User: How can a binder grip a β-sheet face where greasy side chains sit among histidines, beside an acidic loop? My target is a bacterial DUF2442 domain-containing protein, and my binder is a nanobody, numbered sequentially rather than by an antibody scheme.

Target: MNPRVVTVIPHENYSLHILFDNNEWRVFDVKPYLERGIFKQLKNQDLFNTVVVNDGTVLWQNEADFCPDTLYELSIVLNELSEQNKR

Starting nanobody: QVQLVETGGGLVQPGGSLRLSCAASGFDLADNVTGWARQVPGKGLEWVSYILDEDLIFYQDSVKGRFTISRDNAKSTVYLQMNSLKPEDTAVYYCATISVKRGKGAQIASWGQGTQVTVSS

Modelled complex:
């Protein structure tokens, strides 16, 4: 069973920095979804910033959400892919 | 109870430097995401940099290479060294912390009062 979301931080570039319950921080890019149905509304930054953790995944005020497996499987581990975080 | 107190803001010329400090109390720095956000005039609040854990630090692309975040756990203080400052860095800078909760519930974010940084010739 894939890890579940415990913390989410939205960013102005429509990425989510997510802590999963296996203690991994990952980045999930929401941009590919912003032209699809209810996700079009998330282009509004005020609405995008309403994201909260809900039942092991994320939920926006307009009731948009993701499958938690999608969030884990399609996210990128933050510390492996960022030059900013090299030791 | 969580308290965050920012210091170190001021007026500086382009190319100058400032060091912001955030004195933190009421929580364990190791159990929280702690860092800096800024309110740019005419824009919303944006994250600048935060410490996710001991080895993992986030920087916004526009400040990478110019700003350095660090913390001193013994003093419960988080620092932001800002070098090569530009007029677009003008903002109110807030120290902020987000608790990492295990289990159900909303994240709890706590914010300081902010410190003004103005970069102008």
């Amino acid at each position: 069973m894939n890890p579940r979301v415990v913390t989410v931080i939205p960013h102005e570039n429509y990425s989510l920095h997510i802590l999963f319950d296996n203690n991994e921080w990952r980045v999930f890019d929401v941009k590919p979804y912003l032209e699809r149905g209810i996700f079009k509304q998330l282009k509004n930054q005020d609405l995008f910033n309403t994201v909260v953790v809900n039942d092991g995944t994320v939920l926006w005020q307009n009731e948009a959400d993701f499958c938690p497996d999608t969030l884990y499987e399609l996210s990128i581990v933050l510390n492996e892919l960022s030059e900013q975080n090299k030791r | 109870q969580v308290q965050l107190v920012e210091t170190g803001g001021g007026l500086v010329q382009p190319g100058g430097s400032l060091r912001l400090s955030c004195a933190a109390s009421g929580f364990d720095l190791a159990d929280n995401v702690t860092g800096w956000a800024r309110q740019v005039p005419g824009k919303g609040l944006e994250w600048v940099s935060y410490i996710l854990d001991e080895d993992l630090i986030f920087y916004q692309d526009s400040v990478k290479g110019r700003f350095t975040i660090s913390r001193d756990n013994a003093k419960s203080t988080v620092y932001l060294q800002m070098n090569s400052l530009k007029p677009e860095d003008t903002a109110v800078y807030y120290c902020a912390t987000i608790s990492v909760k295990r289990g159900k519930g909303a994240q709890i974010a706590s914010w300081g009062q902010g410190t003004q940084v103005t970069v102008s010739s």

Advisor: It has to cover the nonpolar surface while leaving polar groups a partner or access to water. Every structure and binding effect here is computed, not measured.

User: The binder's R102, in CDR3, hydrogen-bonds to target N23. I need something at least as good as the start. Does R102S clear that bar?

Advisor: Yes, it is predicted to surpass it. Serine makes no lasting contact, while the binder's framework E46 now rests against target E12. These contacts don't clearly explain the gain. R102S is carried forward.

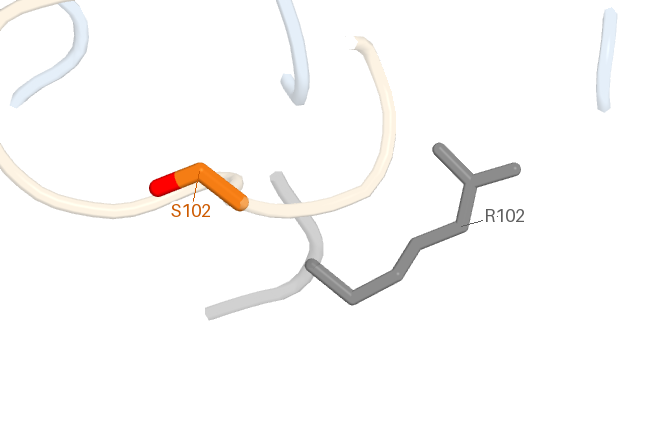
R102S, with the old side chain gray and the new one orange; target residues, blue in other close-ups, are too distant to appear. Only one of the repeated predictions is pictured each time, with dashes for its possible hydrogen bonds; the description keeps to bonds found in a majority of the models.

User: In the binder's CDR2, Y50 lies against target I9 and H11 and hydrogen-bonds to H11 and H17. What should Y50D do to engagement?

Advisor: Probably weaken it greatly. No reliable binding arrangement emerges. Aspartate likely cannot reach the histidines as tyrosine does, and it puts a charge where a ring was packed.

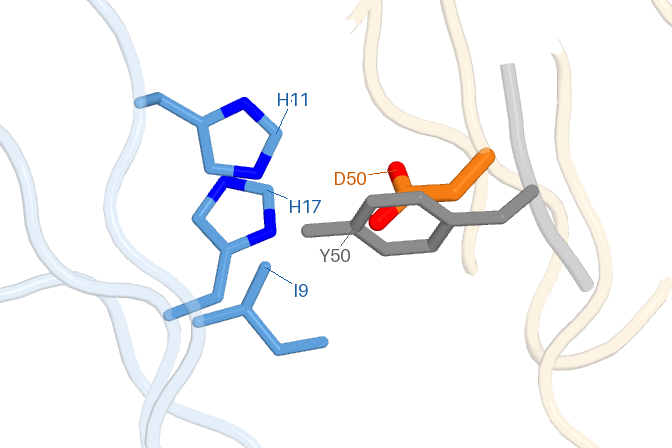
Y50D with target I9, H11 and H17.

User: V100 in CDR3 touches target L19 and W25. Would V100Q be worth keeping?

Advisor: No, predicted binding declines sharply. The mutant cannot be placed with confidence, perhaps because a longer, polar side chain suits this greasy patch poorly.

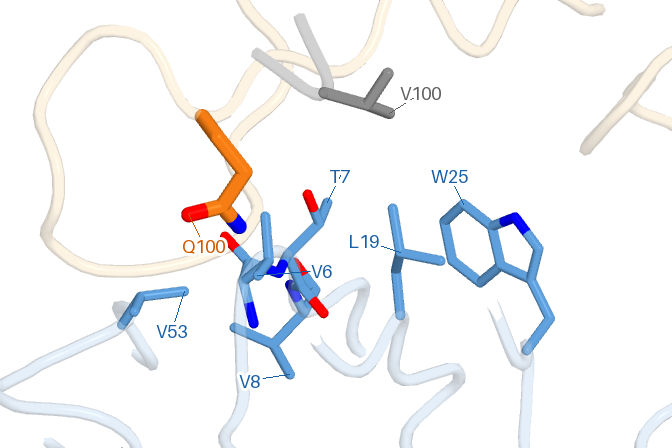
V100Q overlaid on the earlier pose, near target V8, L19 and W25.

User: L52 in CDR2 leans on target W25. Does L52P at least match the best design so far?

Advisor: No, it is predicted to fall far short. Proline still touches W25, though the binder's E46 leaves target E12. Its constrained backbone may distort CDR2.

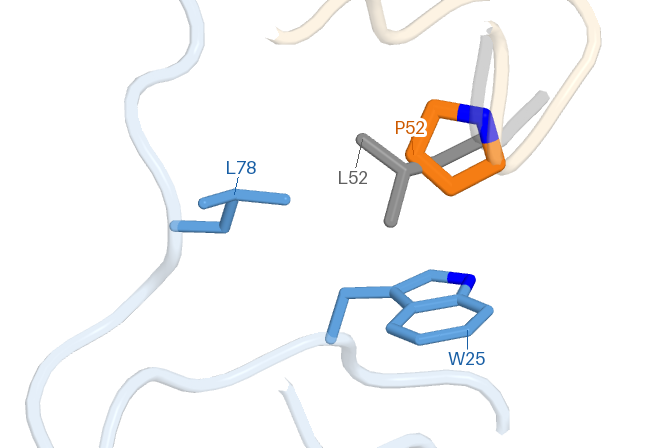
L52P with target W25 and L78.

User: The backbone of Y59 in CDR2 hydrogen-bonds to target E80. What do you expect from Y59P?

Advisor: Probably much weaker engagement. No convincing complex forms in the model. Proline lacks a backbone NH, so it may break that bond or bend the strand.

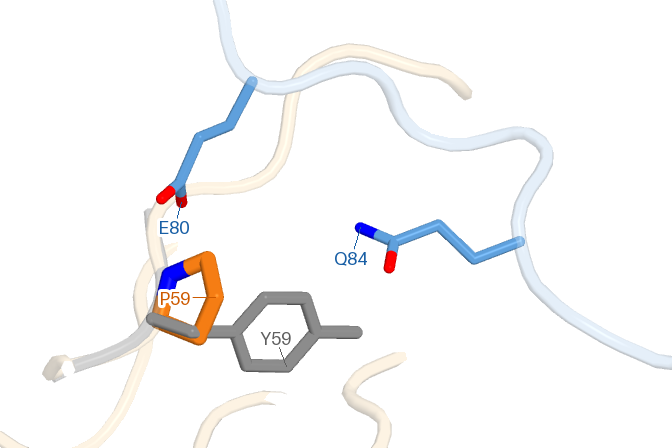
Y59P overlaid on the earlier pose, with target E80 and Q84.

User: G103 in CDR3 grazes target V6 and V53. Is G103D worth adopting?

Advisor: No, modelled binding declines. Aspartate finds no steady partner, the binder's K64 loses a salt bridge to target E80, and its V100 comes off target L19. The loop may need glycine's flexibility.

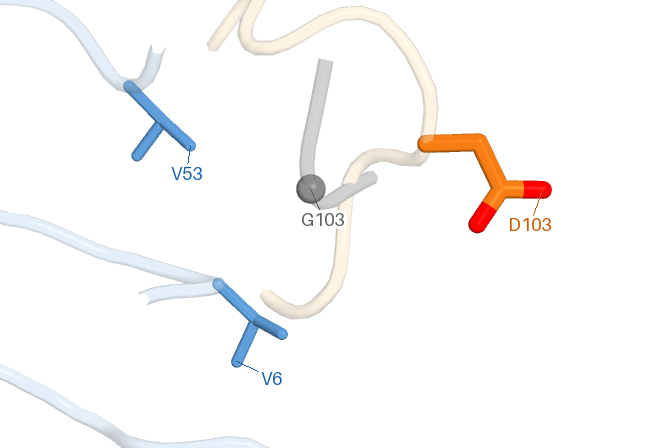
G103D with target V6 and V53.

User: In CDR2, I57 pairs backbones with target E80 and touches S82, while F58 rests on target H11 and H17. Does I57N+F58T clear the bar?

Advisor: No, it is expected to miss by a wide margin. Its placement is uncertain. Losing nonpolar bulk is a plausible cause, but neither swap can be singled out.

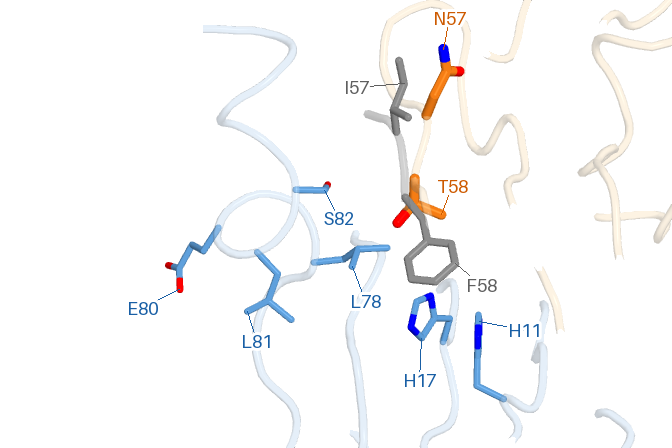
I57N+F58T with target H11, H17, E80 and S82.

User: What would F58M alone do, replacing that ring on the target's histidines?

Advisor: Probably weaken engagement severely. There is no dependable pose. Methionine is hydrophobic too, which suggests that the histidines favor a flat aromatic face.

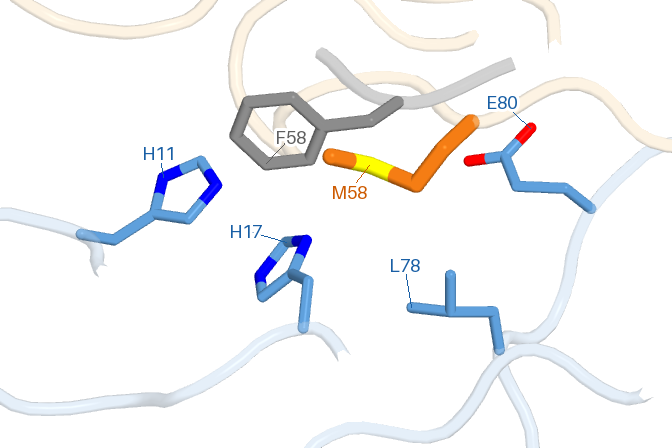
F58M with target H11, H17, L78 and E80.

User: The binder's L52 sits on target W25, and Q107 in CDR3 skims target T7, V8, V52 and V53. Is L52P+Q107A worth keeping?

Advisor: No, computed binding drops steeply. Proline stays on W25, and alanine brushes target V8, I9 and P10. L52P already does badly alone, so the effect of Q107A is unclear.

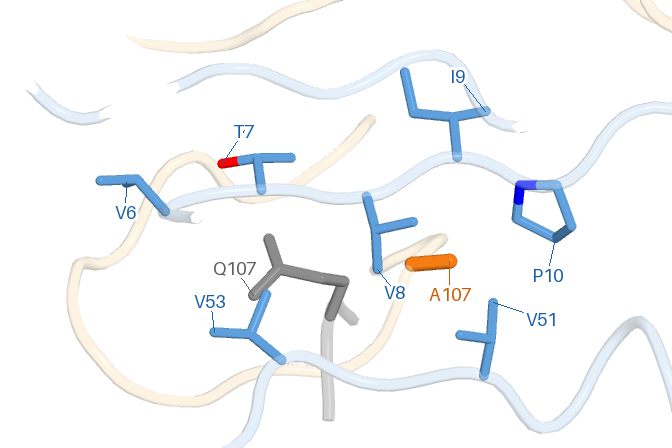
Q107A with nearby target residues, including T7, V8, I9 and P10.

User: L52W puts a larger side chain at that contact with target W25. Does it hold up against the best design so far?

Advisor: No, the prediction is far worse. The mutant has no well-defined place on the target, possibly because an indole is too bulky for the space leucine fills.

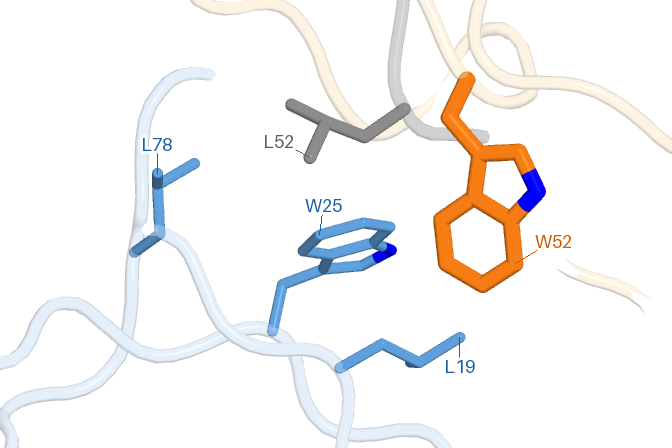
L52W overlaid on the earlier pose, with target L19, W25 and L78.

User: In CDR3, I98 presses on target I9, and G103 lightly touches target V6 and V53. What follows from I98R+G103D?

Advisor: Probably far weaker engagement, with no trustworthy pose. G103D alone costs less, so arginine likely adds harm by bringing a long, charged side chain to nonpolar I9.

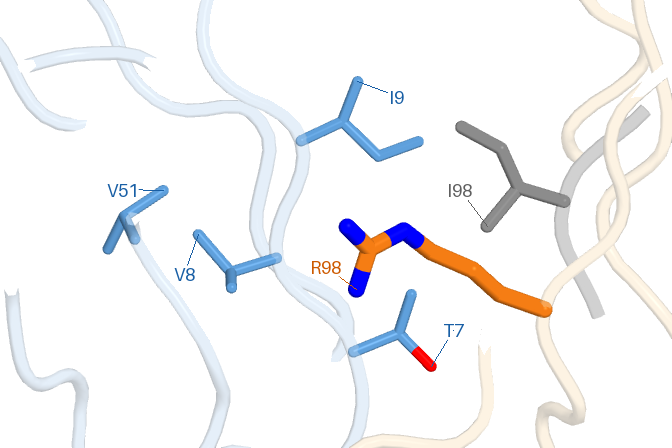
I98R with target T7, V8, I9 and V51.

User: The binder's Y59 holds target E80 through its backbone. Would Y59N be worth adopting?

Advisor: Yes, predicted binding improves. Asparagine both hydrogen-bonds to E80 and nestles against it. The binder's Y50 gains packing against target H17, although its K64 loses the E80 salt bridge. A compact amide may fit beside the glutamate better. Y59N joins R102S in the best design so far.

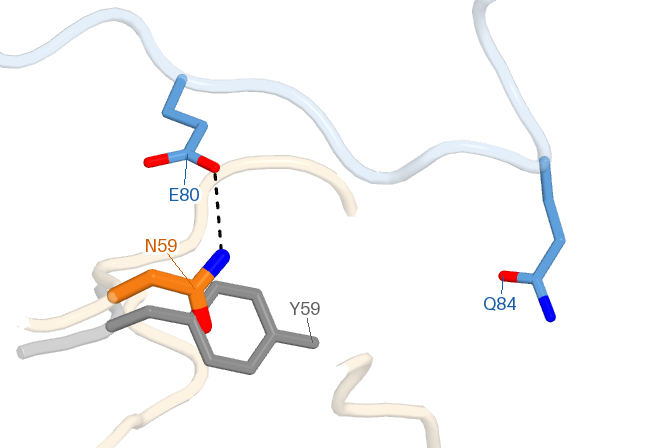
Y59N with target E80 and Q84.

User: The binder's L52 contacts target W25, and A106 in CDR3 just reaches target V52. Does L52Q+A106L meet the new bar?

Advisor: No, it falls far below in the prediction, and no clear binding mode appears. Polarity beside W25 or crowding near V52 could be responsible.

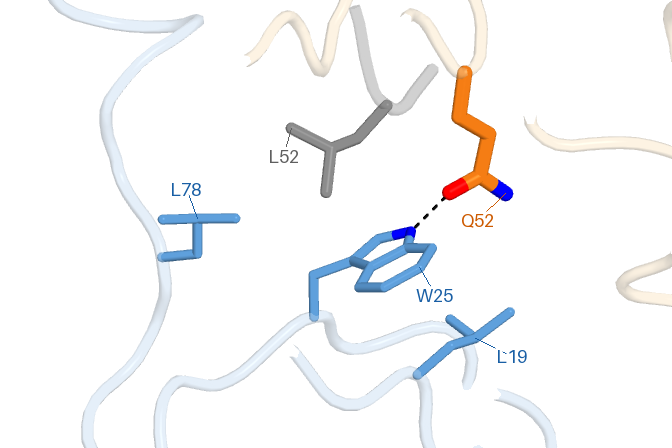
L52Q with target L19, W25 and L78.

User: D55 in CDR2 pairs backbones with target S82, and both touches and hydrogen-bonds to target N85. How should D55G affect engagement?

Advisor: It probably weakens it greatly. Glycine only brushes target S82 and E83. The binder's K64 regains its salt bridge, but its Y50, L56 and I57 lose packing against target H17, N79 and L81, respectively. Aspartate may hold this stretch in register.

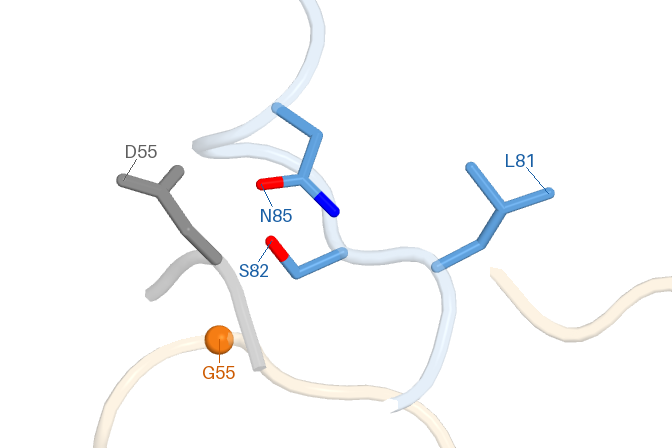
D55G with target L81, S82 and N85.

User: The binder's Y50 packs against and hydrogen-bonds to target H11 and H17, while its I57 pairs backbones with target E80 and lies along E80, L81 and S82. Is Y50N+I57L one to keep?

Advisor: No, expected binding falls sharply, and the pose is unresolved. Losing either the ring or isoleucine's strand-favoring branch could explain it.

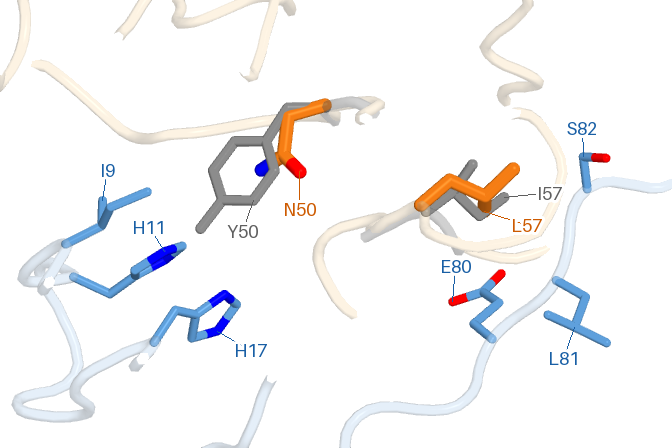
Y50N+I57L overlaid on the earlier pose, near target H11, H17, E80 and S82.

User: In CDR2, D53 has no stable target contact, and F58 covers target H11 and H17. Is D53T+F58W at least as good as the best design so far?

Advisor: Yes, it is predicted to be better. Tryptophan covers the same histidines, and threonine grazes target W25. A broader ring or the removal of a charge may help, but the credit can't be divided. Both swaps are carried forward.

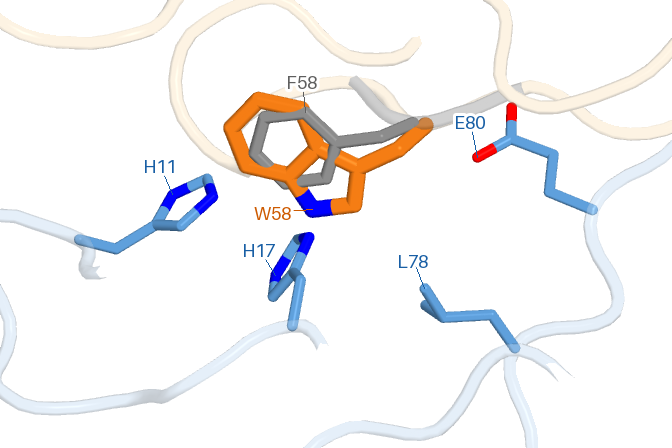
F58W with target H11, H17, L78 and E80.

User: The binder's Y50 still touches and hydrogen-bonds to those histidines. What is the forecast for Y50Q?

Advisor: Probably much weaker engagement. No credible complex emerges. Glutamine can form hydrogen bonds, so that ability alone seems insufficient.

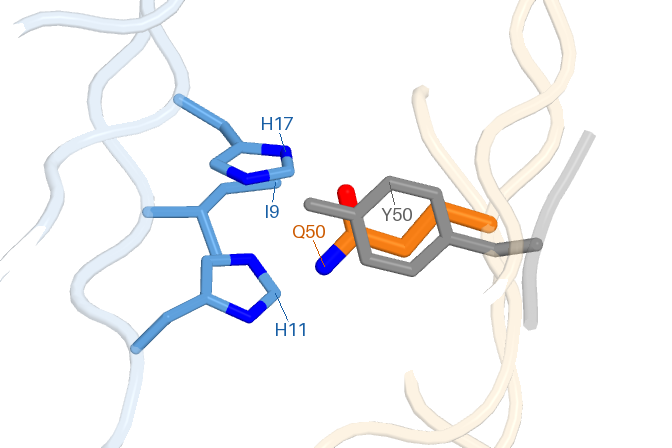
Y50Q with target I9, H11 and H17.

User: Would Y50N alone be worth keeping at that same histidine contact?

Advisor: No, modelled binding declines heavily, again without a settled pose. Aspartate, glutamine and asparagine all fare badly, suggesting that tyrosine's ring supplies packing and positions its hydroxyl.

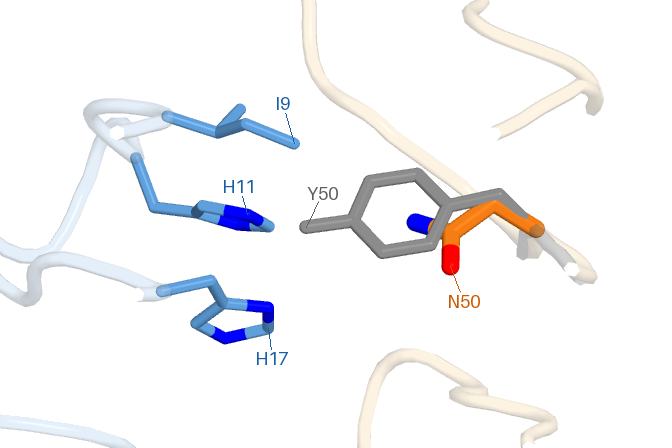
Y50N overlaid on the earlier pose, with target I9, H11 and H17.

User: The binder's W58 lies over target H11 and H17. Does W58V clear the bar?

Advisor: No, it is predicted to fall far short. The nanobody shifts, with valine keeping H17 and making a backbone hydrogen bond to target E83. The binder's Q60 picks up target P10, H11 and E12, but its V33, W47 and Y50 lose packing against target I9, H11 and H17, respectively. Valine is probably too small to seat the interface as a ring does.

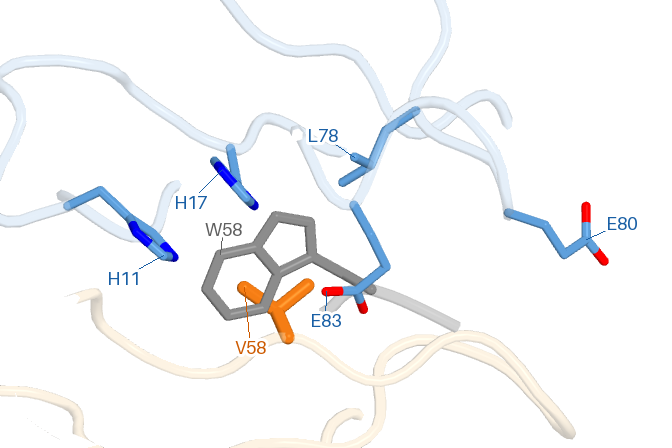
W58V with target H11, H17, L78, E80 and E83.

User: Which design comes out best overall?

Advisor: The one carrying D53T+F58W+Y59N+R102S. It is predicted to bind far better than the start, with a confidently modelled interface.

Final nanobody: QVQLVETGGGLVQPGGSLRLSCAASGFDLADNVTGWARQVPGKGLEWVSYILTEDLIWNQDSVKGRFTISRDNAKSTVYLQMNSLKPEDTAVYYCATISVKSGKGAQIASWGQGTQVTVSS

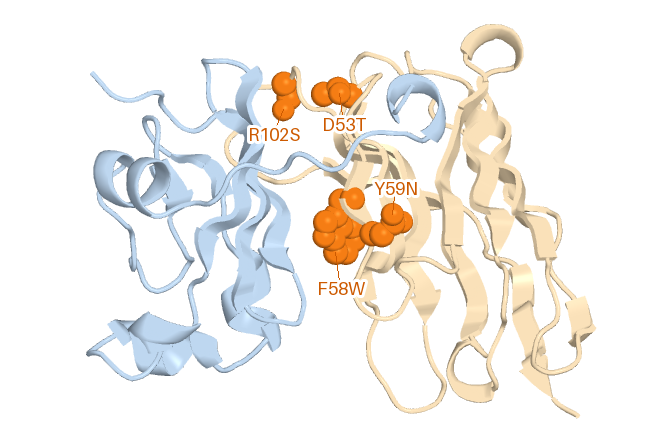
The final complex, with the target pale blue, the binder pale orange and the side chains changed from the start as orange spheres.

User: So what does this target want from a binder?

Advisor: The predictions favor an interface built around CDR2. Target H11 and H17 are best met by aromatic rings: a hydrogen-bonding tyrosine at binder position 50, and tryptophan or phenylalanine at 58. Along the target's stretch from E80 to N85, they favor backbone pairing through the binder's D55 and I57, with aspartate reaching target N85 and a small amide at 59 meeting target E80.

For the target's nonpolar patch around I9 and W25, they favor modest aliphatic side chains, as in the binder's L52, V100 and probably I98. Binder position 102 does better with serine than arginine. The swaps they disfavor are proline at 52 or 59, a bulky ring at 52, glycine at 55, aspartate at 103, polar or charged groups against the greasy patch, and loss of the ring at 50 or 58.